# Editing a minibinder against an HPt domain

The starting design is a small binder with three helices, modelled against an HPt domain-containing protein from unclassified Candidatus Melainabacteria.

Target sequence: MLDENFQEGFEALRGNFALKLQDKLADLISFEKKLEETNYKLEVLQELYQIIHSISGSSGMFGFSEISEAAHKLEEVLKTVIKGNIIIEPKIINQIKMLLSGLKKEMG

Starting binder: MSEREELILDARRLFRAAIRREKEKLGIEDVELSEEELEKLARRVAKYYFEWFSDEDLDELVRILLGR

A model of the two together, with the target as the first chain:
């Protein structure tokens, strides 16, 4: 059984996280422009991966499962592209766009 | 077990997994850390995921997730 002080503290932090999630959405939208400007350059995809990994983990830790799951799907695609040295083609770009759109929808 | 307790226990499990991954990255996956060393590593991991938290909130989160 967990101490009630832990439960109350965690809930307060979870509430704070939820309020700040809109700032994270704005960061992601801003970064999306960078992706388009650089035509999904590998170095920019690596930066996106860090952002998405953070969202997936932080949302998951606070029990925001739908956001975490949407982020995780995108994270797995990015990991495969980055680590597998896969040629970035329109099919993969479209998949990334679709998963980003889904994540933004869960976050908004 | 209440839904509130499940959320914290799940958070702790995920956080310990993140700490394990950080230890692997640093090449110390099998090294026993002192309480102080673990706390420093945990704070670094938490800062990575929650960089927008104030220092006070980050310290509180680490305390809760480590069970201290």
């Amino acid at each position: 059984m967990l101490d009630e002080n832990f439960q109350e503290g965690f809930e307060a932090l979870r509430g704070n996280f939820a309020l700040k999630l809109q700032d994270k959405l704005a960061d992601l939208i801003s970064f999306e422009k960078k992706l388009e400007e650089t035509n999904y350059k590998l170095e920019v995809l690596q930066e996106l991966y860090q952002i998405i990994h953070s969202i997936s983990g932080s949302s998951g830790m606070f029990g925001f499962s739908e956001i975490s799951e949407a982020a995780h799907k995108l994270e797995e695609v990015l990991k495969t592209v980055i680590k597998g040295n896969i040629i970035i083609e329109p099919k993969i770009i479209n998949q990334i766009k679709m998963l980003l759109s889904g994540l933004k929808k869960e976050m908004g | 077990m209440s839904e509130r307790e499940e959320l914290i226990l799940d958070a702790r499990r995920l956080f310990r997994a993140a700490i394990r991954r950080e230890k692997e990255k640093l090449g110390i996956e099998d090294v026993e850390l002192s309480e102080e060393e673990l706390e420093k590593l945990a704070r670094r991991v938490a800062k990575y995921y929650f960089e927008w938290f104030s220092d006070e909130d980050l310290d509180e989160l680490v305390r809760i997730l480590l069970g201290r």

The binder's first and third helices lie against the target's N-terminal region, around F6, F10 and L13. Its second helix and the following loop present aromatic side chains to the target's F17, H53, M61 and F62. Every structure and outcome here comes from computer prediction, not from experiment.

Each candidate edits the running best, initially the starting design, and is compared with it. Edited residues are always the binder's.

## Candidate 1

Q: E5 in helix 1 touches the target's M1 and hydrogen-bonds to its L2 backbone, while I64 in helix 3 rests on the target's F6, G9 and F10. What do E5M and I64P do?

A: The candidate ranks far worse, with no reliable binding pose. Proline may disrupt helix 3, and methionine cannot make glutamate's hydrogen bond, so either could be responsible.

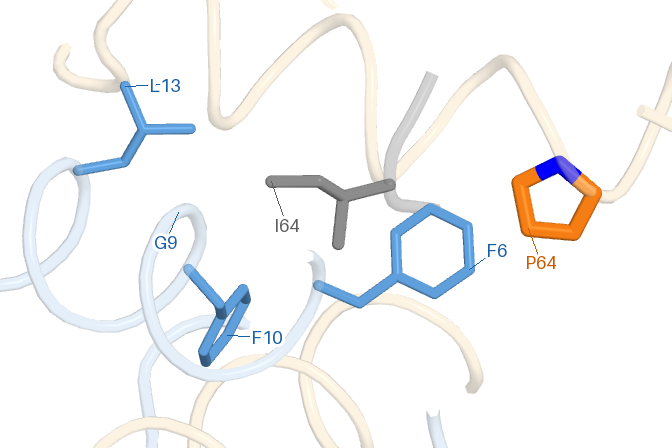
I64P is overlaid on the earlier pose near target F6, G9 and F10, with the old side chain gray, the new one orange and target residues blue. Only one of the repeated predictions is pictured each time, with dashes for its possible hydrogen bonds; the description keeps to bonds found in a majority of the models.

## Candidate 2

Q: Loop residue E51 forms a salt bridge with the target's K24, and terminal R68 grazes the target's F6. How do E51Q and R68N fare?

A: Predicted binding is about the same, and neither edit is kept. Q51 finds no lasting partner and N68 remains peripheral, suggesting that the salt bridge contributes little.

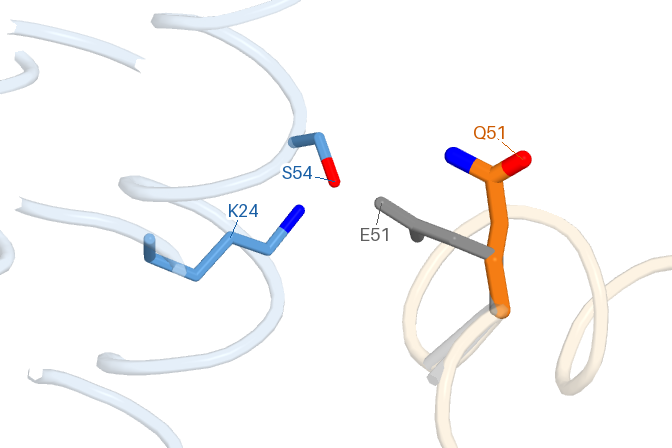
E51Q is shown with target K24 and S54.

## Candidate 3

Q: Loop residue W52 lies against the target's F17, K20 and K24. What follows from W52M?

A: Predicted binding is stronger, and this becomes the running best. M52 keeps the same partners, while the binder's F53 gains the target's N16 and K20. A slimmer, flexible side chain may let the loop settle closer.

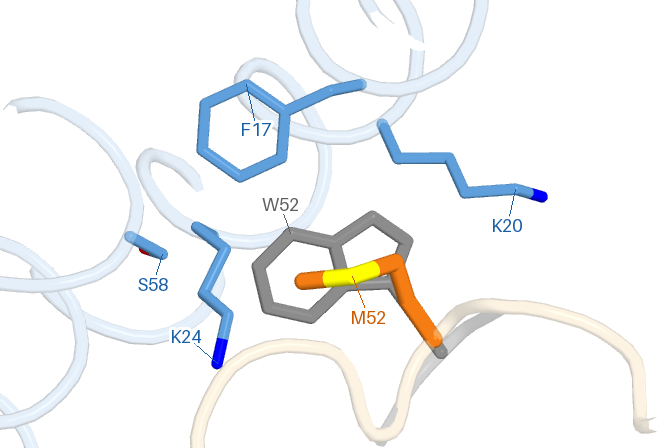
W52M is shown with target F17, K20 and K24.

## Candidate 4

Q: L61 in helix 3 contacts the target's L13 and F62. What is the effect of L61V?

A: It is inferior by the score and is dropped. Valine still touches L13 but seems too short to reach F62. Despite gains elsewhere along helix 3, the binder's Y48 and Y49 lose their hydrogen bonds to the target's Q50 and H53.

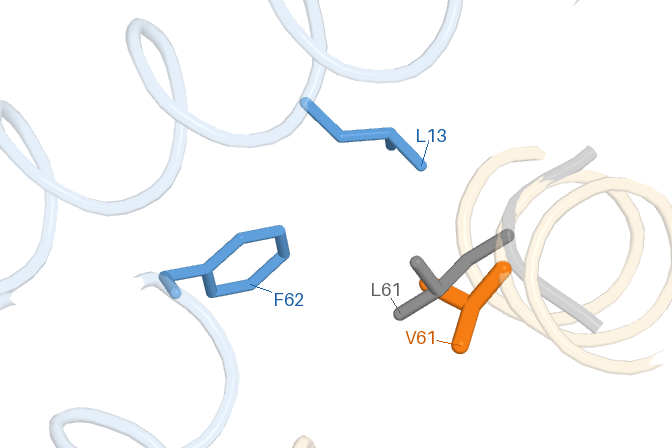
L61V is shown with target L13 and F62.

## Candidate 5

Q: E51R reverses the charge of the loop residue paired with the target's K24. How does it compare?

A: It ranks about level, so E51 stays. Arginine makes no steady target contact, while helix 1 picks up contacts with the target's M1 and Q7. Again the salt bridge looks dispensable.

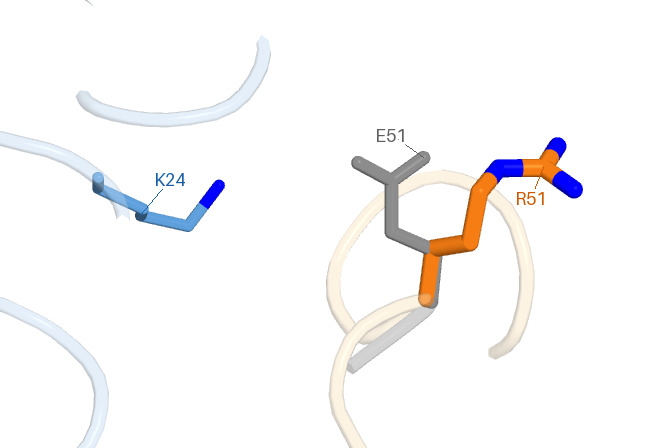
E51R is shown with target K24.

## Candidate 6

Q: L14 in helix 1 touches the target's M61, and the binder's L61 meets the target's L13 and F62. What happens with L14I and L61Y?

A: Predicted binding is much weaker. I14 adds the target's G60, and Y61 adds a hydrogen bond to the target's M61 backbone. However, the binder's F15 loses M61, and its Y48 loses the target's Q50 and H53. The bulky ring or the branched isoleucine may displace neighbouring side chains.

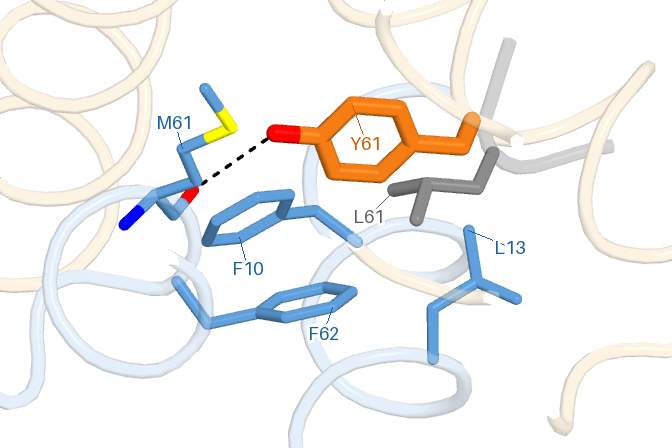
L61Y is shown with target L13, M61 and F62.

## Candidate 7

Q: Y49 in helix 2 hydrogen-bonds to the target's H53 and covers its S54, G57 and M61. What does Y49D do?

A: This single edit ranks far worse and leaves no dependable pose. Short, charged aspartate probably cannot replace a broad ring lying over the small residues of this target helix.

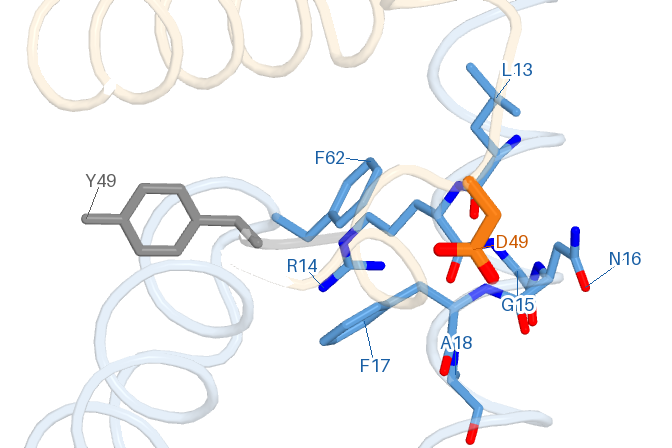
Y49D is overlaid on the earlier pose, with target L13, F17 and F62 drawn.

## Candidate 8

Q: F15 in helix 1 shares the target's M61 with Y49, which also spans the target's H53, S54 and G57. How do F15M and Y49E perform?

A: The pair is inferior by the score. M15 only brushes M61, and E49 retains just G57. Reduced coverage of the nonpolar methionine is a plausible cause, though the edits cannot be separated.

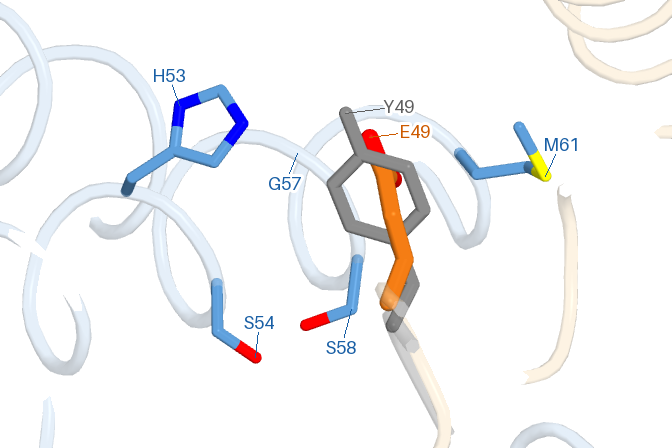
Y49E is shown with target H53, S54, G57 and M61.

## Candidate 9

Q: F15 contacts the target's M61, and loop residue F50 nestles among the target's F17, S58, M61 and F62. What comes of F15I and F50L?

A: Predicted binding is far weaker, and the pose is uncertain. Both replacements are hydrophobic, which suggests that size or ring shape also matters at one or both positions.

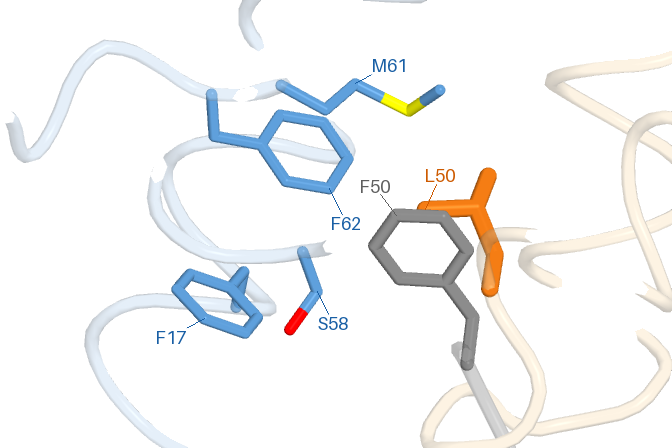
F50L is shown with target F17, S58, M61 and F62.

## Candidate 10

Q: In helix 3, E60 and L61 both touch the target's L13, and L61 also reaches its F62. Where do E60S and L61F rank?

A: They rank worse. S60 hardly reaches L13, while F61 keeps both partners. The binder's Y49 loses its contacts with the target's H53 and S54, so the larger ring may shift the binder, although serine could also contribute.

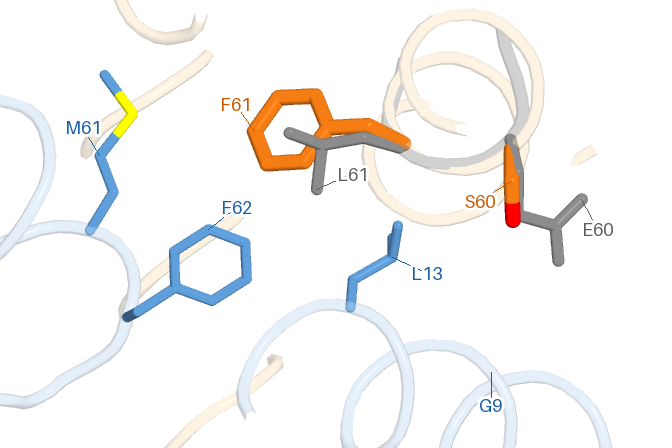
L61F and E60S are shown with target L13, M61 and F62.

## Candidate 11

Q: F15 rests on the target's M61, and E51 pairs with the target's K24. What do F15V and E51W bring?

A: The candidate is greatly inferior by the score, with no trustworthy pose. Since position 51 tolerates glutamine and arginine, suspicion falls on shrinking F15, but tryptophan's bulk remains a possible cause.

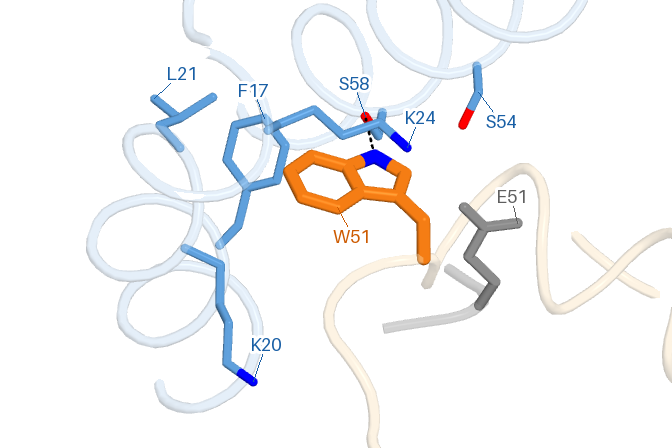
E51W is shown with target F17, K20, K24 and S54.

## Candidate 12

Q: Y49 spans the target's H53, S54, G57 and M61, while F50 meets its F17, S58, M61 and F62. What is the result of Y49H and F50L?

A: Predicted binding is weaker. H49 only skims the target's S58, which is also L50's sole remaining partner. The binder's Y48 and F53 lose contacts too, suggesting that the smaller pair loosens this whole stretch.

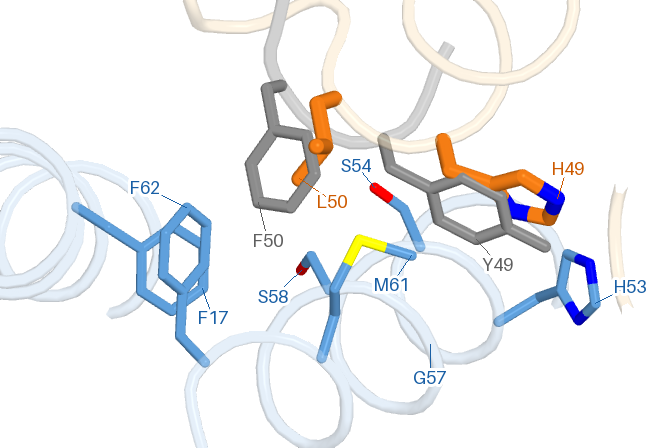
Y49H and F50L are shown with target F17, H53, M61 and F62.

## Candidate 13

Q: Y49 lies along the target helix from H53 to M61, and G67, near the binder's end, scarcely meets the target's F6. How do Y49R and G67M compare?

A: They rank far worse, and no convincing pose emerges. Losing tyrosine is the likelier cause, given Y49D, although G67M is not tested alone.

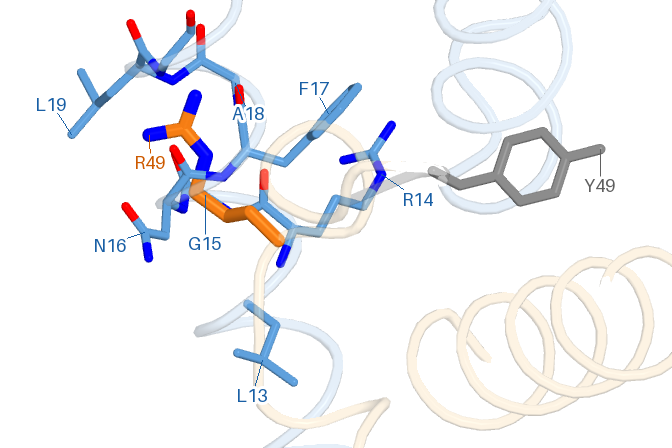
Y49R is overlaid on the earlier pose, with target L13, R14, F17 and K20 drawn.

## Candidate 14

Q: L7 in helix 1 lightly touches the target's F10, R14 and G63, and E60 leans on the target's L13. What changes with L7M and E60Q?

A: The two designs are comparable by the score, so the running best stands. M7 sits more firmly on F10 and R14, with no evident benefit. Q60 keeps L13, suggesting that this contact needs no charge.

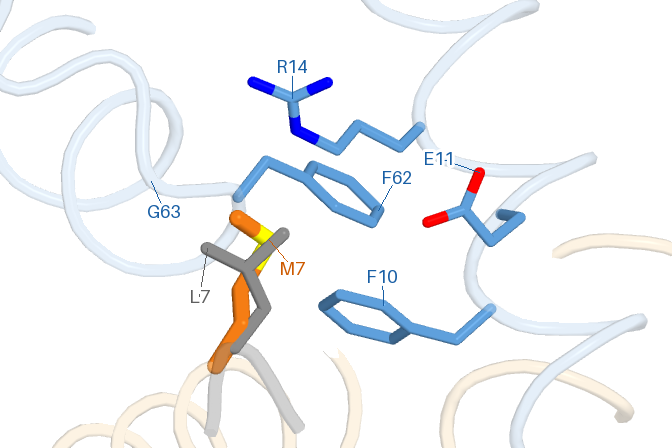
L7M is shown with target F10, R14 and G63.

## Candidate 15

Q: In the loop, E51 pairs with the target's K24, and F53 contacts the target's L13, N16, F17, K20 and F62. What follows E51D and F53G?

A: Predicted binding is much weaker, without a credible pose. Glycine removes a well-surrounded ring and makes the loop more flexible, which probably matters more than shortening the acid.

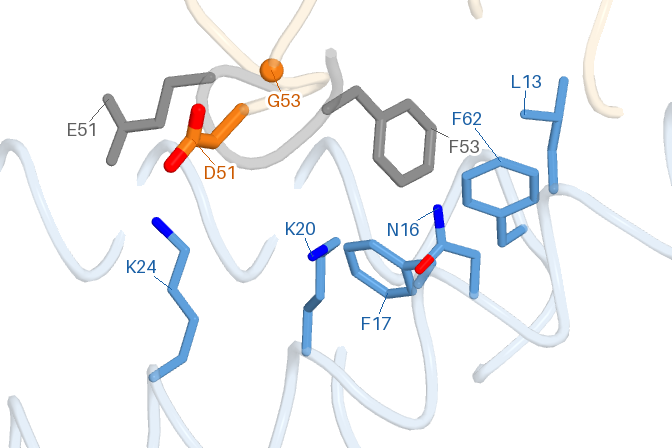
F53G and E51D are overlaid on the earlier pose near target L13, F17, K24 and F62.

## Candidate 16

Q: I8 in helix 1 touches the target's L2, Q7 and F10. How does I8L fare?

A: It ranks about the same and is not kept. Leucine trades the target's L2 for F6, while the binder's Y49 loses its contacts with the target's H53 and S54. Either hydrophobic shape appears to fit.

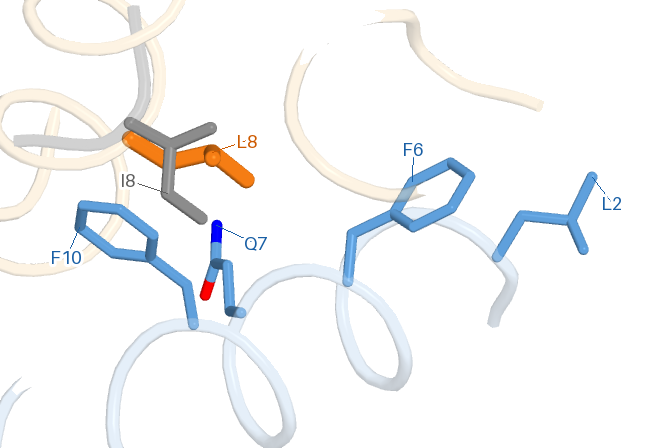
I8L is shown with target L2, F6, Q7 and F10.

## Candidate 17

Q: In helix 1 of the running best, R4 touches the target's Q7 and A11 touches the target's F10. What do R4T and A11G do?

A: The candidate ranks better and becomes the running best. T4 keeps Q7 and hydrogen-bonds to the target's E11, while G11 leaves F10 and just grazes the target's M61. The binder's S2, E5 and L14 gain contacts with the target's Q7, M1 and G60, respectively. Smaller side chains may let the helix sit closer, but neither edit can be credited alone.

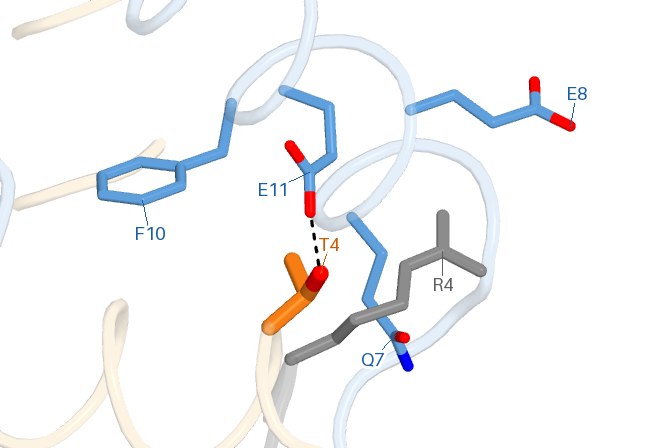
R4T is shown with target Q7, F10 and E11.

## What the target wants

The overall best carries R4T, A11G and W52M. It ranks better than the start and has a confidently predicted interface.

Final binder: MSETEELILDGRRLFRAAIRREKEKLGIEDVELSEEELEKLARRVAKYYFEMFSDEDLDELVRILLGR

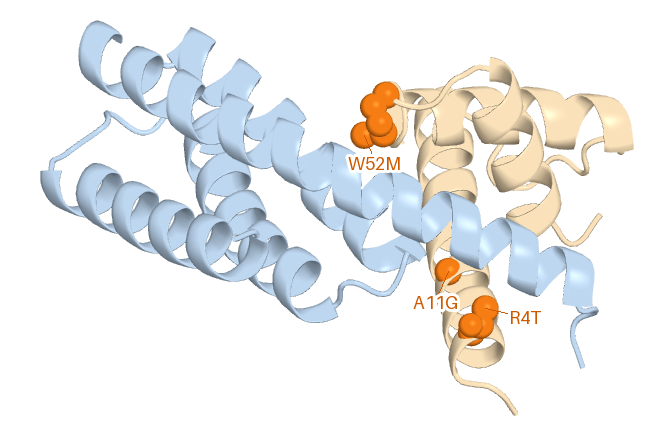
The final complex shows the target in pale blue, the binder in pale orange and the changed side chains as orange spheres.

The predictions favor an aromatic core in the binder: Y49 across the target's H53, S54, G57 and M61, with F15, F50 and F53 covering the hydrophobic patch formed by the target's L13, F17, M61 and F62. Only Y49 is tested alone, so the case for each phenylalanine is less direct.

Around that core, they favor flexible methionine over tryptophan at binder position 52, and medium-sized leucine at 61. Along the target's N-terminal helix, isoleucine or leucine suits binder position 8, and I64 covers the target's F6 and F10. The small residues T4 and G11 are favored as a pair, while position 51 accepts glutamate, glutamine or arginine.

The predictions argue against putting a charge at binder position 49 or shortening L61. More tentatively, they discourage shrinking the core phenylalanines, placing a ring at 61 or introducing proline into helix 3.